Researcher: A tryptophan sits on one of the strands of this site, in Tripartite motif-containing protein 2 from Dreissena polymorpha. What is set against it?

The target sequence is MIKGDANTCCITGICETASEALLITDQHNRKVKLLDRTYKVVAHYDLPNTPWSMCSIDSSLAAENMSNKEVHFIRVTNGQLIKDRILKLEHCCIGIAHQDSNLYITDGTALYHYTVNGTLVREMFRDTSGP

The starting minibinder, 65 residues long, is MSKKKLRRLYEFAKKAFEEGSPAPVIDAFLSAIAVYVKDEDDDELVKKIKKFKKKYLKVKKKKNV

A model of the two together, with the target as the first chain:
């Protein structure tokens, strides 16, 4: 799929921003890559940690979570990938999804409903009983 | 180490689906499951997860009309 990778590509997240662009996370190369309609890599963004998952926020913005309790927002502008902002969490972020300006994040023990701006709305599906 | 967490995520995804939770809730659990599930895994729990995912995706496609 990706021409010229130095390591075996391991794609862990895929999302579409604006129907003309495809974003992927490459776990082994610690990159977010932007692909055009022919699946050619036209931009990349180096990540400081191992990426887990990714979801689209709107036509030009995606959220990507990493092992260090951070969600990085990455903007697609003029074929470039630009850091938008970072959301720091009080818990791990393993799974992430978005709908209608709501972020749903799980650390494997509960589901956390955030606004896209990072405000915690509530916790759901919490396993407080332990084992 | 991750098997207990994987089982918990599966049970949460099932409960969310059964309760009619919004799709992104289920999607969040499934995205976390994908972190722990590898292609070579043929464990009984992983097989159940794949079956659930297939069922969920069929339902999601019908609503996407």
């Amino acid at each position: 799929m990706i021409k010229g990778d130095a390591n075996t590509c391991c794609i862990t997240g895929i999302c579409e921003t604006a129907s003309e662009a495809l974003l992927i996370t490459d776990q082994h190369n610690r990159k977010v890559k932007l692909l055009d309609r022919t699946y050619k890599v036209v931009a990349h963004y180096d990540l400081p940690n191992t990426p887990w998952s990714m979801c689209s926020i709107d036509s030009s913005l995606a959220a990507e979570n990493m092992s260090n309790k951070e969600v990085h927002f990455i903007r697609v502008t003029n074929g470039q990938l630009i850091k938008d902002r970072i959301l720091k969490l009080e818990h791990c972020c393993i799974g992430i999804a978005h709908q209608d300006s709501n972020l749903y994040i799980t650390d494997g023990t509960a589901l956390y409903h955030y606004t896209v701006n990072g405000t915690l709305v509530r916790e759901m599906f919490r396993d407080t009983s332990g084992p | 180490m991750s098997k207990k967490k994987l089982r918990r995520l599966y049970e949460f995804a099932k409960k969310a689906f059964e309760e009619g939770s919004p799709a992104p809730v289920i999607d969040a659990f499934l995205s976390a499951i994908a972190v722990y599930v590898k292609d070579e895994d043929d464990d009984e729990l992983v097989k159940k997860i794949k079956k659930f995912k297939k069922k969920y995706l069929k339902v999601k496609k019908k609503k996407n009309v």

Modeller: That is the target's Trp52, touched by Val35 of the binder's second helix. This helix also lies across the target's Ile94, Tyr104 and Leu111, while the first helix covers its Phe125 and the loops around Gly108 and Asp127. However plausible, these structures and binding effects are computed, not measured. Each design changes the template, the best binder so far.

Researcher: What does Ala16Leu+Pro22Thr+Pro24Leu do?

Modeller: Predicted binding is greatly reduced, and no reliable complex emerges. In the template, Ala16 rests on the target's Phe125, Pro24 meets its Gln99 and Tyr104, and loop residue Pro22 has no steady partner. The leucines may crowd the interface, or losing the prolines may loosen the turn, but these effects cannot be separated.

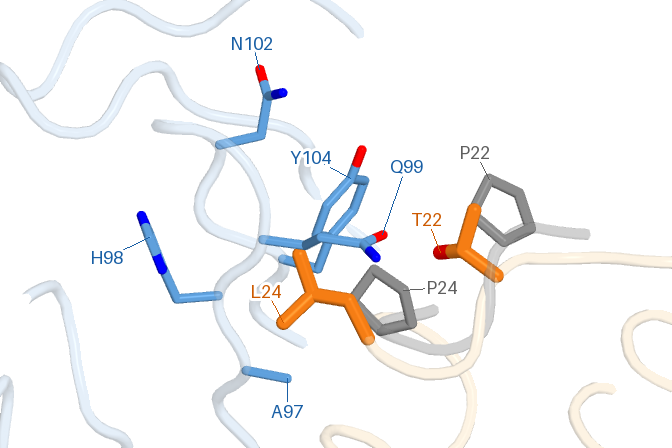
Pro24Leu and Pro22Thr overlaid on the template's pose near the target's Gln99 and Tyr104, with old side chains gray, new ones orange and target residues blue. Here and below, any dashes link polar atoms that lie close in one sampled model; the description keeps to bonds found in a majority of the models.

Researcher: And Lys5Leu, in the first helix?

Modeller: Predicted binding is unchanged. Leucine keeps lysine's contact with the target's Gly108 and reaches its Ile94. That hydrophobic gain may be offset by losses elsewhere, including between the binder's Val35 and the same Ile94.

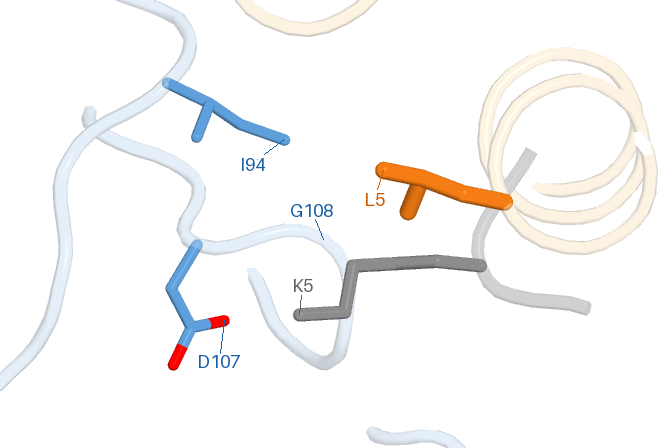
Lys5Leu beside the target's Ile94, Asp107 and Gly108.

Researcher: How does Glu11Arg fare?

Modeller: It performs like the template in silico. Glutamate has no steady partner, whereas arginine forms a salt bridge with the target's Asp127. The charges match, but an exposed ion pair competes with water and may add little.

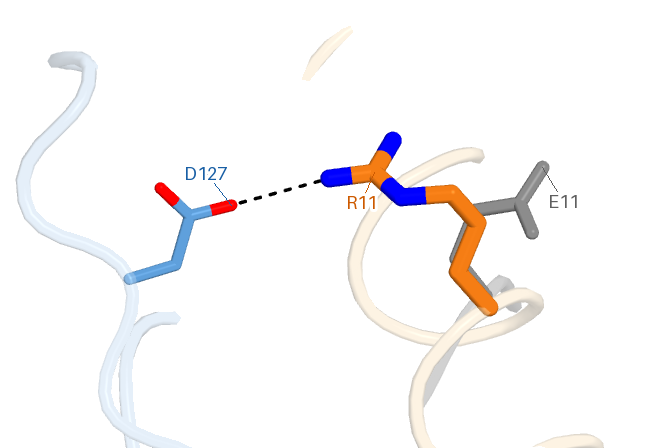
Glu11Arg with the target's Asp127.

Researcher: What about Leu9Gln?

Modeller: The design is about as likely to bind, by the model. Like leucine, glutamine lies against the target's Gly108, and its amide adds hydrogen bonds to that backbone and to the target's Thr106. The position seems to accept either polar or hydrophobic chemistry.

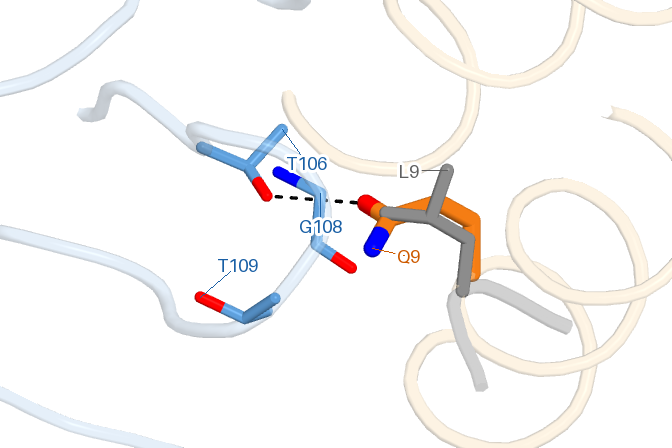
Leu9Gln near the target's Thr106, Gly108 and Thr109.

Researcher: And Lys5Asn?

Modeller: Again, predicted binding holds level. The shorter side chain loses the target's Gly108 and finds no other partner. Together with the leucine result, this suggests position 5 contributes little.

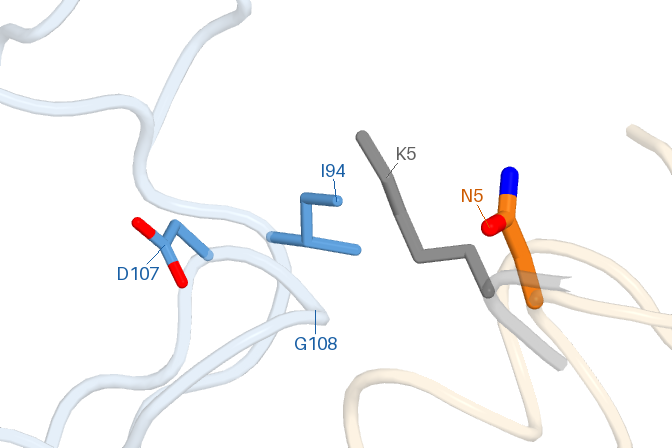
Lys5Asn near the target's Ile94, Asp107 and Gly108.

Researcher: What comes of Arg8Leu+Ala28Val+Val35Leu?

Modeller: It underperforms in silico. Leu8 still touches the target's Asp127 but loses arginine's salt bridge to it and the contact with Thr109. Val28 reaches beyond the target's Tyr104 to neighbours including Ile96, Thr106 and Leu111, while Leu35 stays on its Trp52 and Ile94. Lost charge pairing or crowding at 28 could each be responsible.

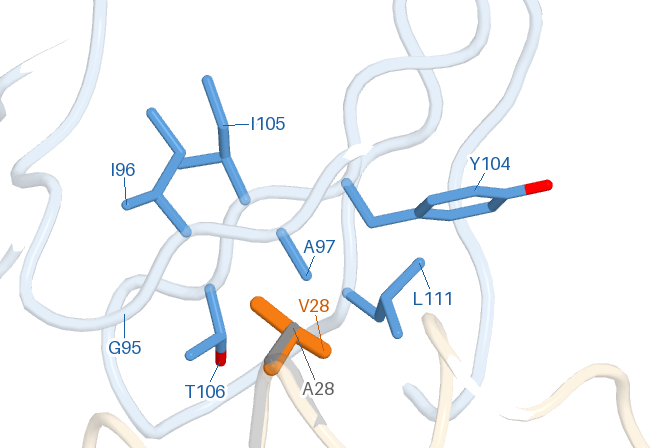
Ala28Val among the target's Ile96, Tyr104, Thr106 and Leu111.

Researcher: What if the change is Val35Ala?

Modeller: Predicted binding stays about the same. Alanine gives up the target's Ile94 but still touches its Trp52, so valine's extra bulk appears dispensable.

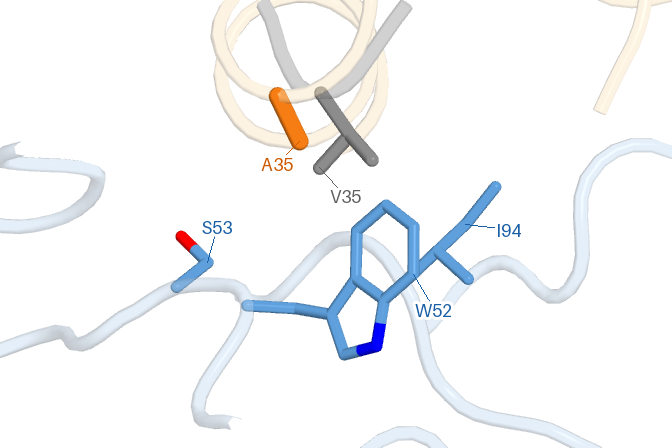
Val35Ala by the target's Trp52, Ser53 and Ile94.

Researcher: And Ala32Met, a turn back along that helix?

Modeller: This is far less likely to bind, by the model, which finds no dependable pose. Ala32 sits against the target's Ile94. A long side chain may be hard to accommodate where the helix lies so close.

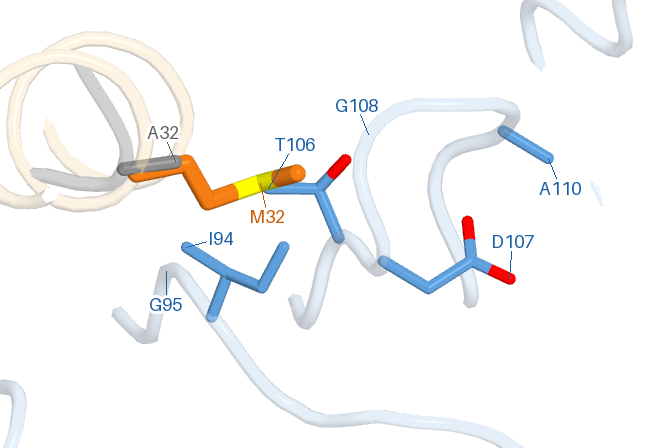
Ala32Met superimposed on the template's pose, near the target's Ile94, Gly95 and Thr106.

Researcher: How about Glu19Leu+Ser31Asp+Ala32Ile?

Modeller: Predicted binding is sharply reduced, with the placement again uncertain. In the template, Glu19 only grazes the target's Phe125, while Ser31 lies on its Gly95 and hydrogen-bonds to its Ile96 backbone. Aspartate cannot donate a hydrogen bond as serine can, and isoleucine adds bulk at 32. Either might hurt, but neither is isolated.

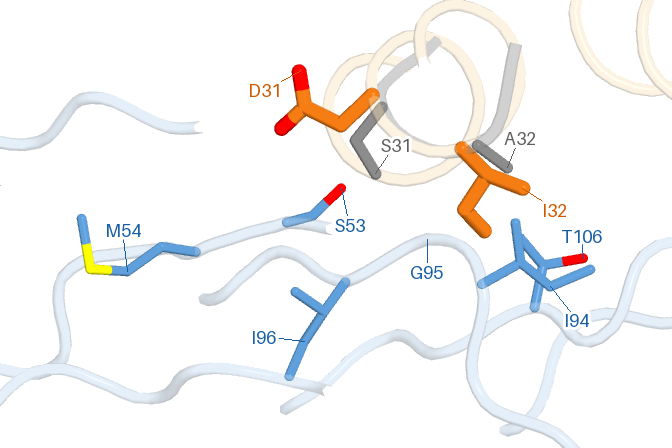
Ala32Ile and Ser31Asp placed on the template's pose, beside the target's Ile94, Gly95 and Ile96.

Researcher: What happens with Glu11Arg+Phe12Met+Pro24Ala?

Modeller: It outperforms in silico and becomes the template. Arg11 pairs with the target's Asp127 and bonds to its Ser129 backbone. Flexible Met12 keeps phenylalanine's contacts with the target's Thr109, Phe125 and Asp127, adding Ala110 and Arg126. Ala24 stays against the target's Gln99 and Tyr104 and, having the backbone NH that proline lacks, can hydrogen-bond to Gln99. The binder's Arg8 trades its salt bridge for bonds to the target's Asp127 and Thr128 backbone. Glu11Arg alone is neutral, so the gain probably involves the other changes.

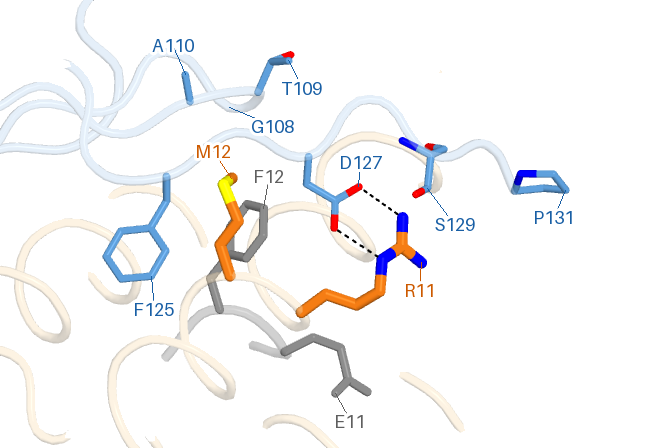
Phe12Met and Glu11Arg near the target's Thr109, Phe125, Asp127 and Ser129.

Researcher: What about Met1Ser?

Modeller: Predicted binding is improved, and this change is carried forward too. Neither residue touches the target steadily, so the contacts offer no explanation.

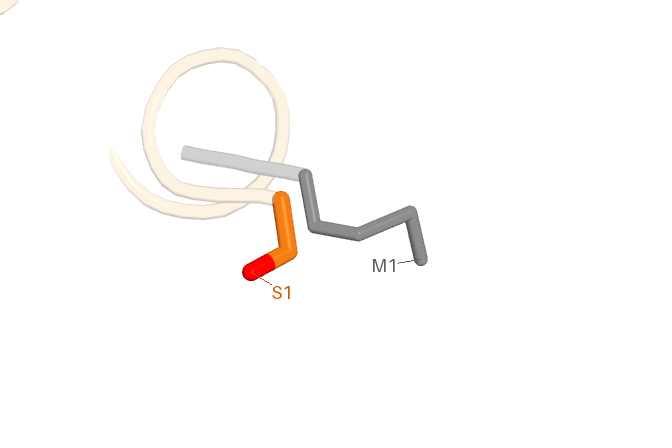
Met1Ser, with no target residue close enough to show.

Researcher: How does Ala32Met do on this template?

Modeller: It underperforms badly in silico. Methionine extends beyond the target's Ile94 to Gly95 and Thr106, while the binder's Arg8 loses its bonds to the target's Thr128 and Ser129 backbone. The added bulk may shift how the binder sits.

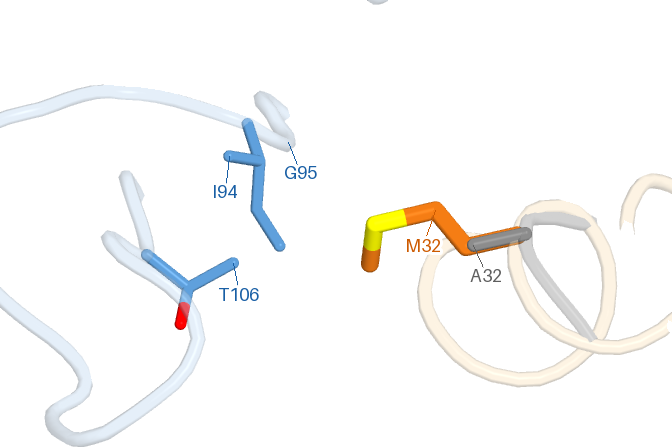
Ala32Met by the target's Ile94, Gly95 and Thr106, with the old binder overlaid on the new pose.

Researcher: And Ala23Phe, in the second helix?

Modeller: The design is no more or less likely to bind, by the model. Alanine's backbone bond to the target's Gln99 disappears and phenylalanine only brushes that residue, so this bond seems expendable.

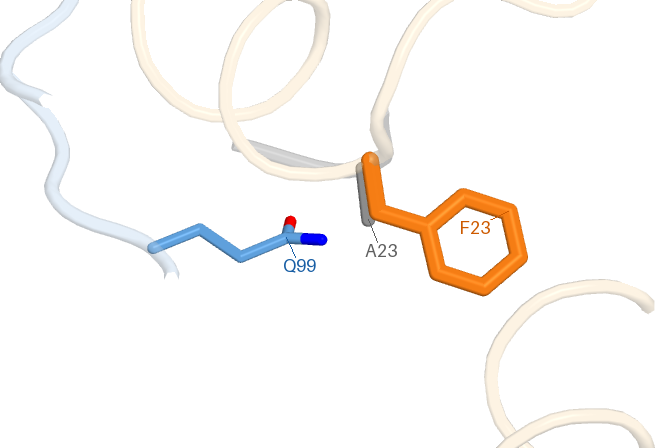
Ala23Phe near the target's Gln99.

Researcher: Next door, what does Ala24Met do?

Modeller: Predicted binding is reduced. Methionine still meets the target's Gln99 and Tyr104, but the backbone hydrogen bond goes. The binder's Arg8 also slips from the target's Thr128 and Ser129 back to its Asp127 salt bridge. A compact residue probably lets this helix end sit closer, which would fit the earlier leucine design too.

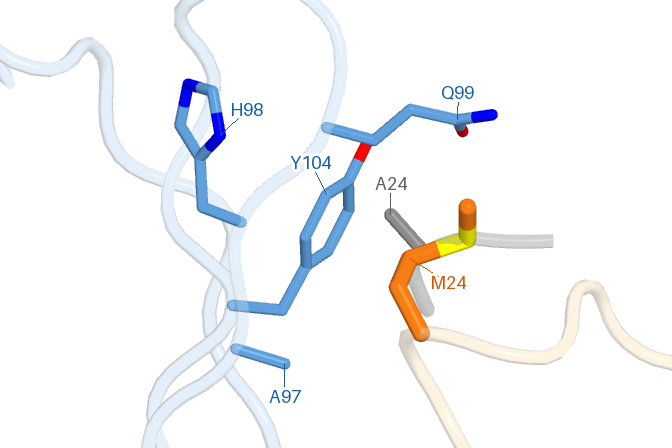
Ala24Met beside the target's Ala97, His98, Gln99 and Tyr104.

Researcher: What about Ser21Glu+Ala32Met+Tyr36Phe?

Modeller: By the model, it is much less likely to bind. Glu21 touches the target's Phe125 more than serine does, Phe36 nearly loses tyrosine's hold on its Ile94, and Met32 stretches to its Thr106, Asp107 and Gly108. The binder's Arg8 again loses backbone bonds. Met32 is the likeliest cause, given its effect alone.

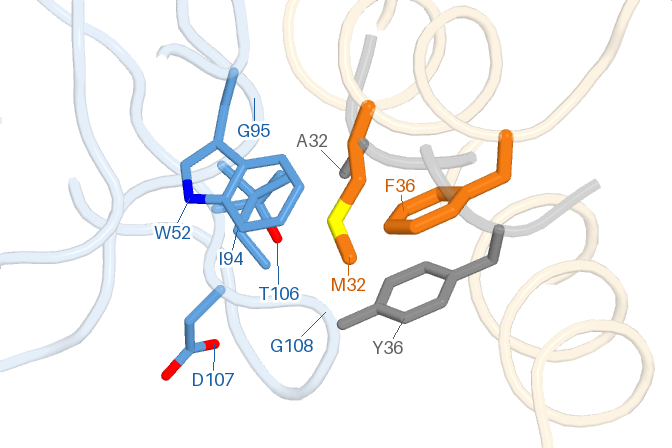
Ala32Met and Tyr36Phe near the target's Trp52, Ile94, Thr106 and Gly108.

Researcher: And Tyr10Leu+Ala23Phe+Ala32Met?

Modeller: Predicted binding is essentially unchanged. Position 10 makes no steady target contact either way, Phe23 skims the target's Gln99, and Met32 again reaches its Thr106, Asp107 and Gly108. Methionine can therefore be tolerated in some settings. Leu10 might let the helices adjust, but the contacts do not show why.

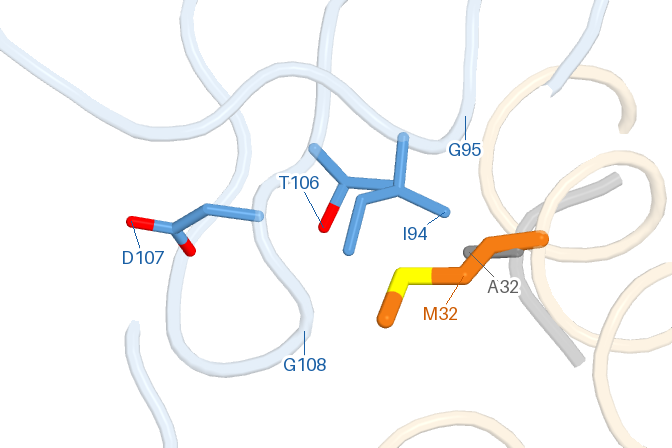
Ala32Met by the target's Ile94, Thr106, Asp107 and Gly108.

Researcher: Does Asp43Lys matter?

Modeller: It matches the template in silico. This third-helix position has no steady target partner with either charge, which probably explains the indifference.

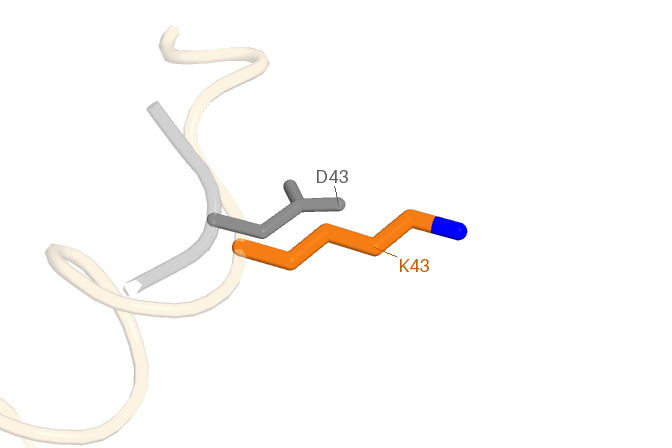
Asp43Lys, with no target residue within drawing range.

Researcher: What does Glu19Gln+Ala23Phe+Ala32Met give?

Modeller: Greatly reduced predicted binding. Gln19 settles against the target's Phe125, Phe23 gives up the backbone bond to its Gln99, and Met32 meets its Ile94, Gly95 and Thr106. The binder's Arg8 loses the same bonds as with Ala32Met alone. Phe23 is apparently not enough to make Met32 tolerable.

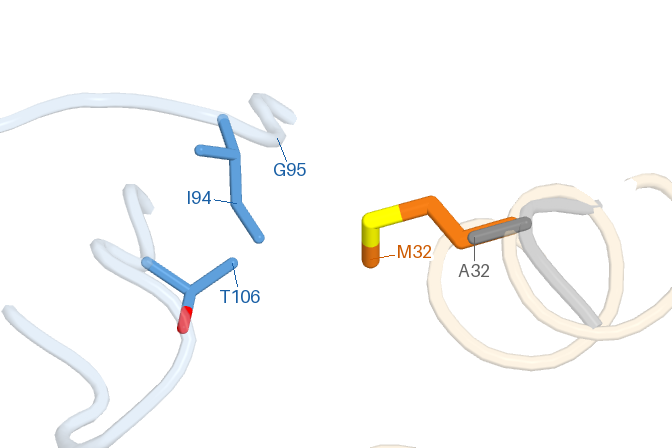
Ala32Met near the target's Ile94, Gly95 and Thr106, with the old binder superimposed on the new pose.

Researcher: Which design comes out best overall?

Modeller: The one carrying Met1Ser+Glu11Arg+Phe12Met+Pro24Ala. It far outperforms the start in silico, with a confidently predicted interface.

Its sequence is SSKKKLRRLYRMAKKAFEEGSPAAVIDAFLSAIAVYVKDEDDDELVKKIKKFKKKYLKVKKKKNV

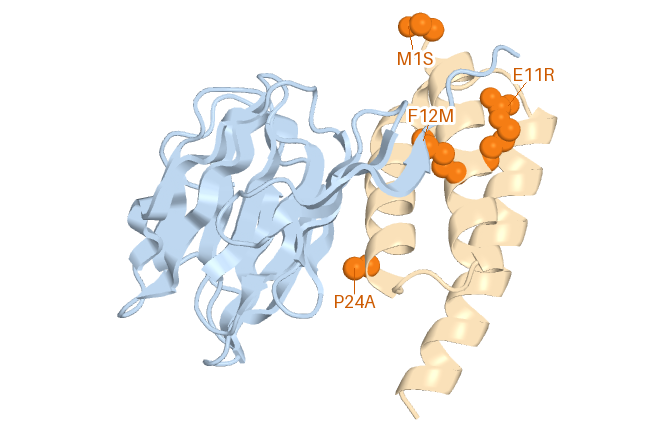
The final complex, with the target pale blue, the binder pale orange and side chains that differ from the start as orange spheres.

Researcher: So what does this target want from a binder?

Modeller: The predictions favor a second helix lying close against the strands, with small residues at 24 and 32. Ala28 and Ser31, which bonds to the target's Ile96 backbone, are worth keeping, although they change only in combinations. The binder's Val25 and Phe29 supply hydrophobic cover for the target's Leu111 and Phe125, though no design varies them. On the first helix, the favored set is Met12 against the target's Phe125, with arginines at 8 and 11 engaging its loop from Asp127 to Ser129. Binder positions 5, 9, 23, 35 and 43 tolerate the single changes tried. Avoid long side chains at 24 and, in most settings, at 32: extra contacts there are no guarantee of better predicted binding.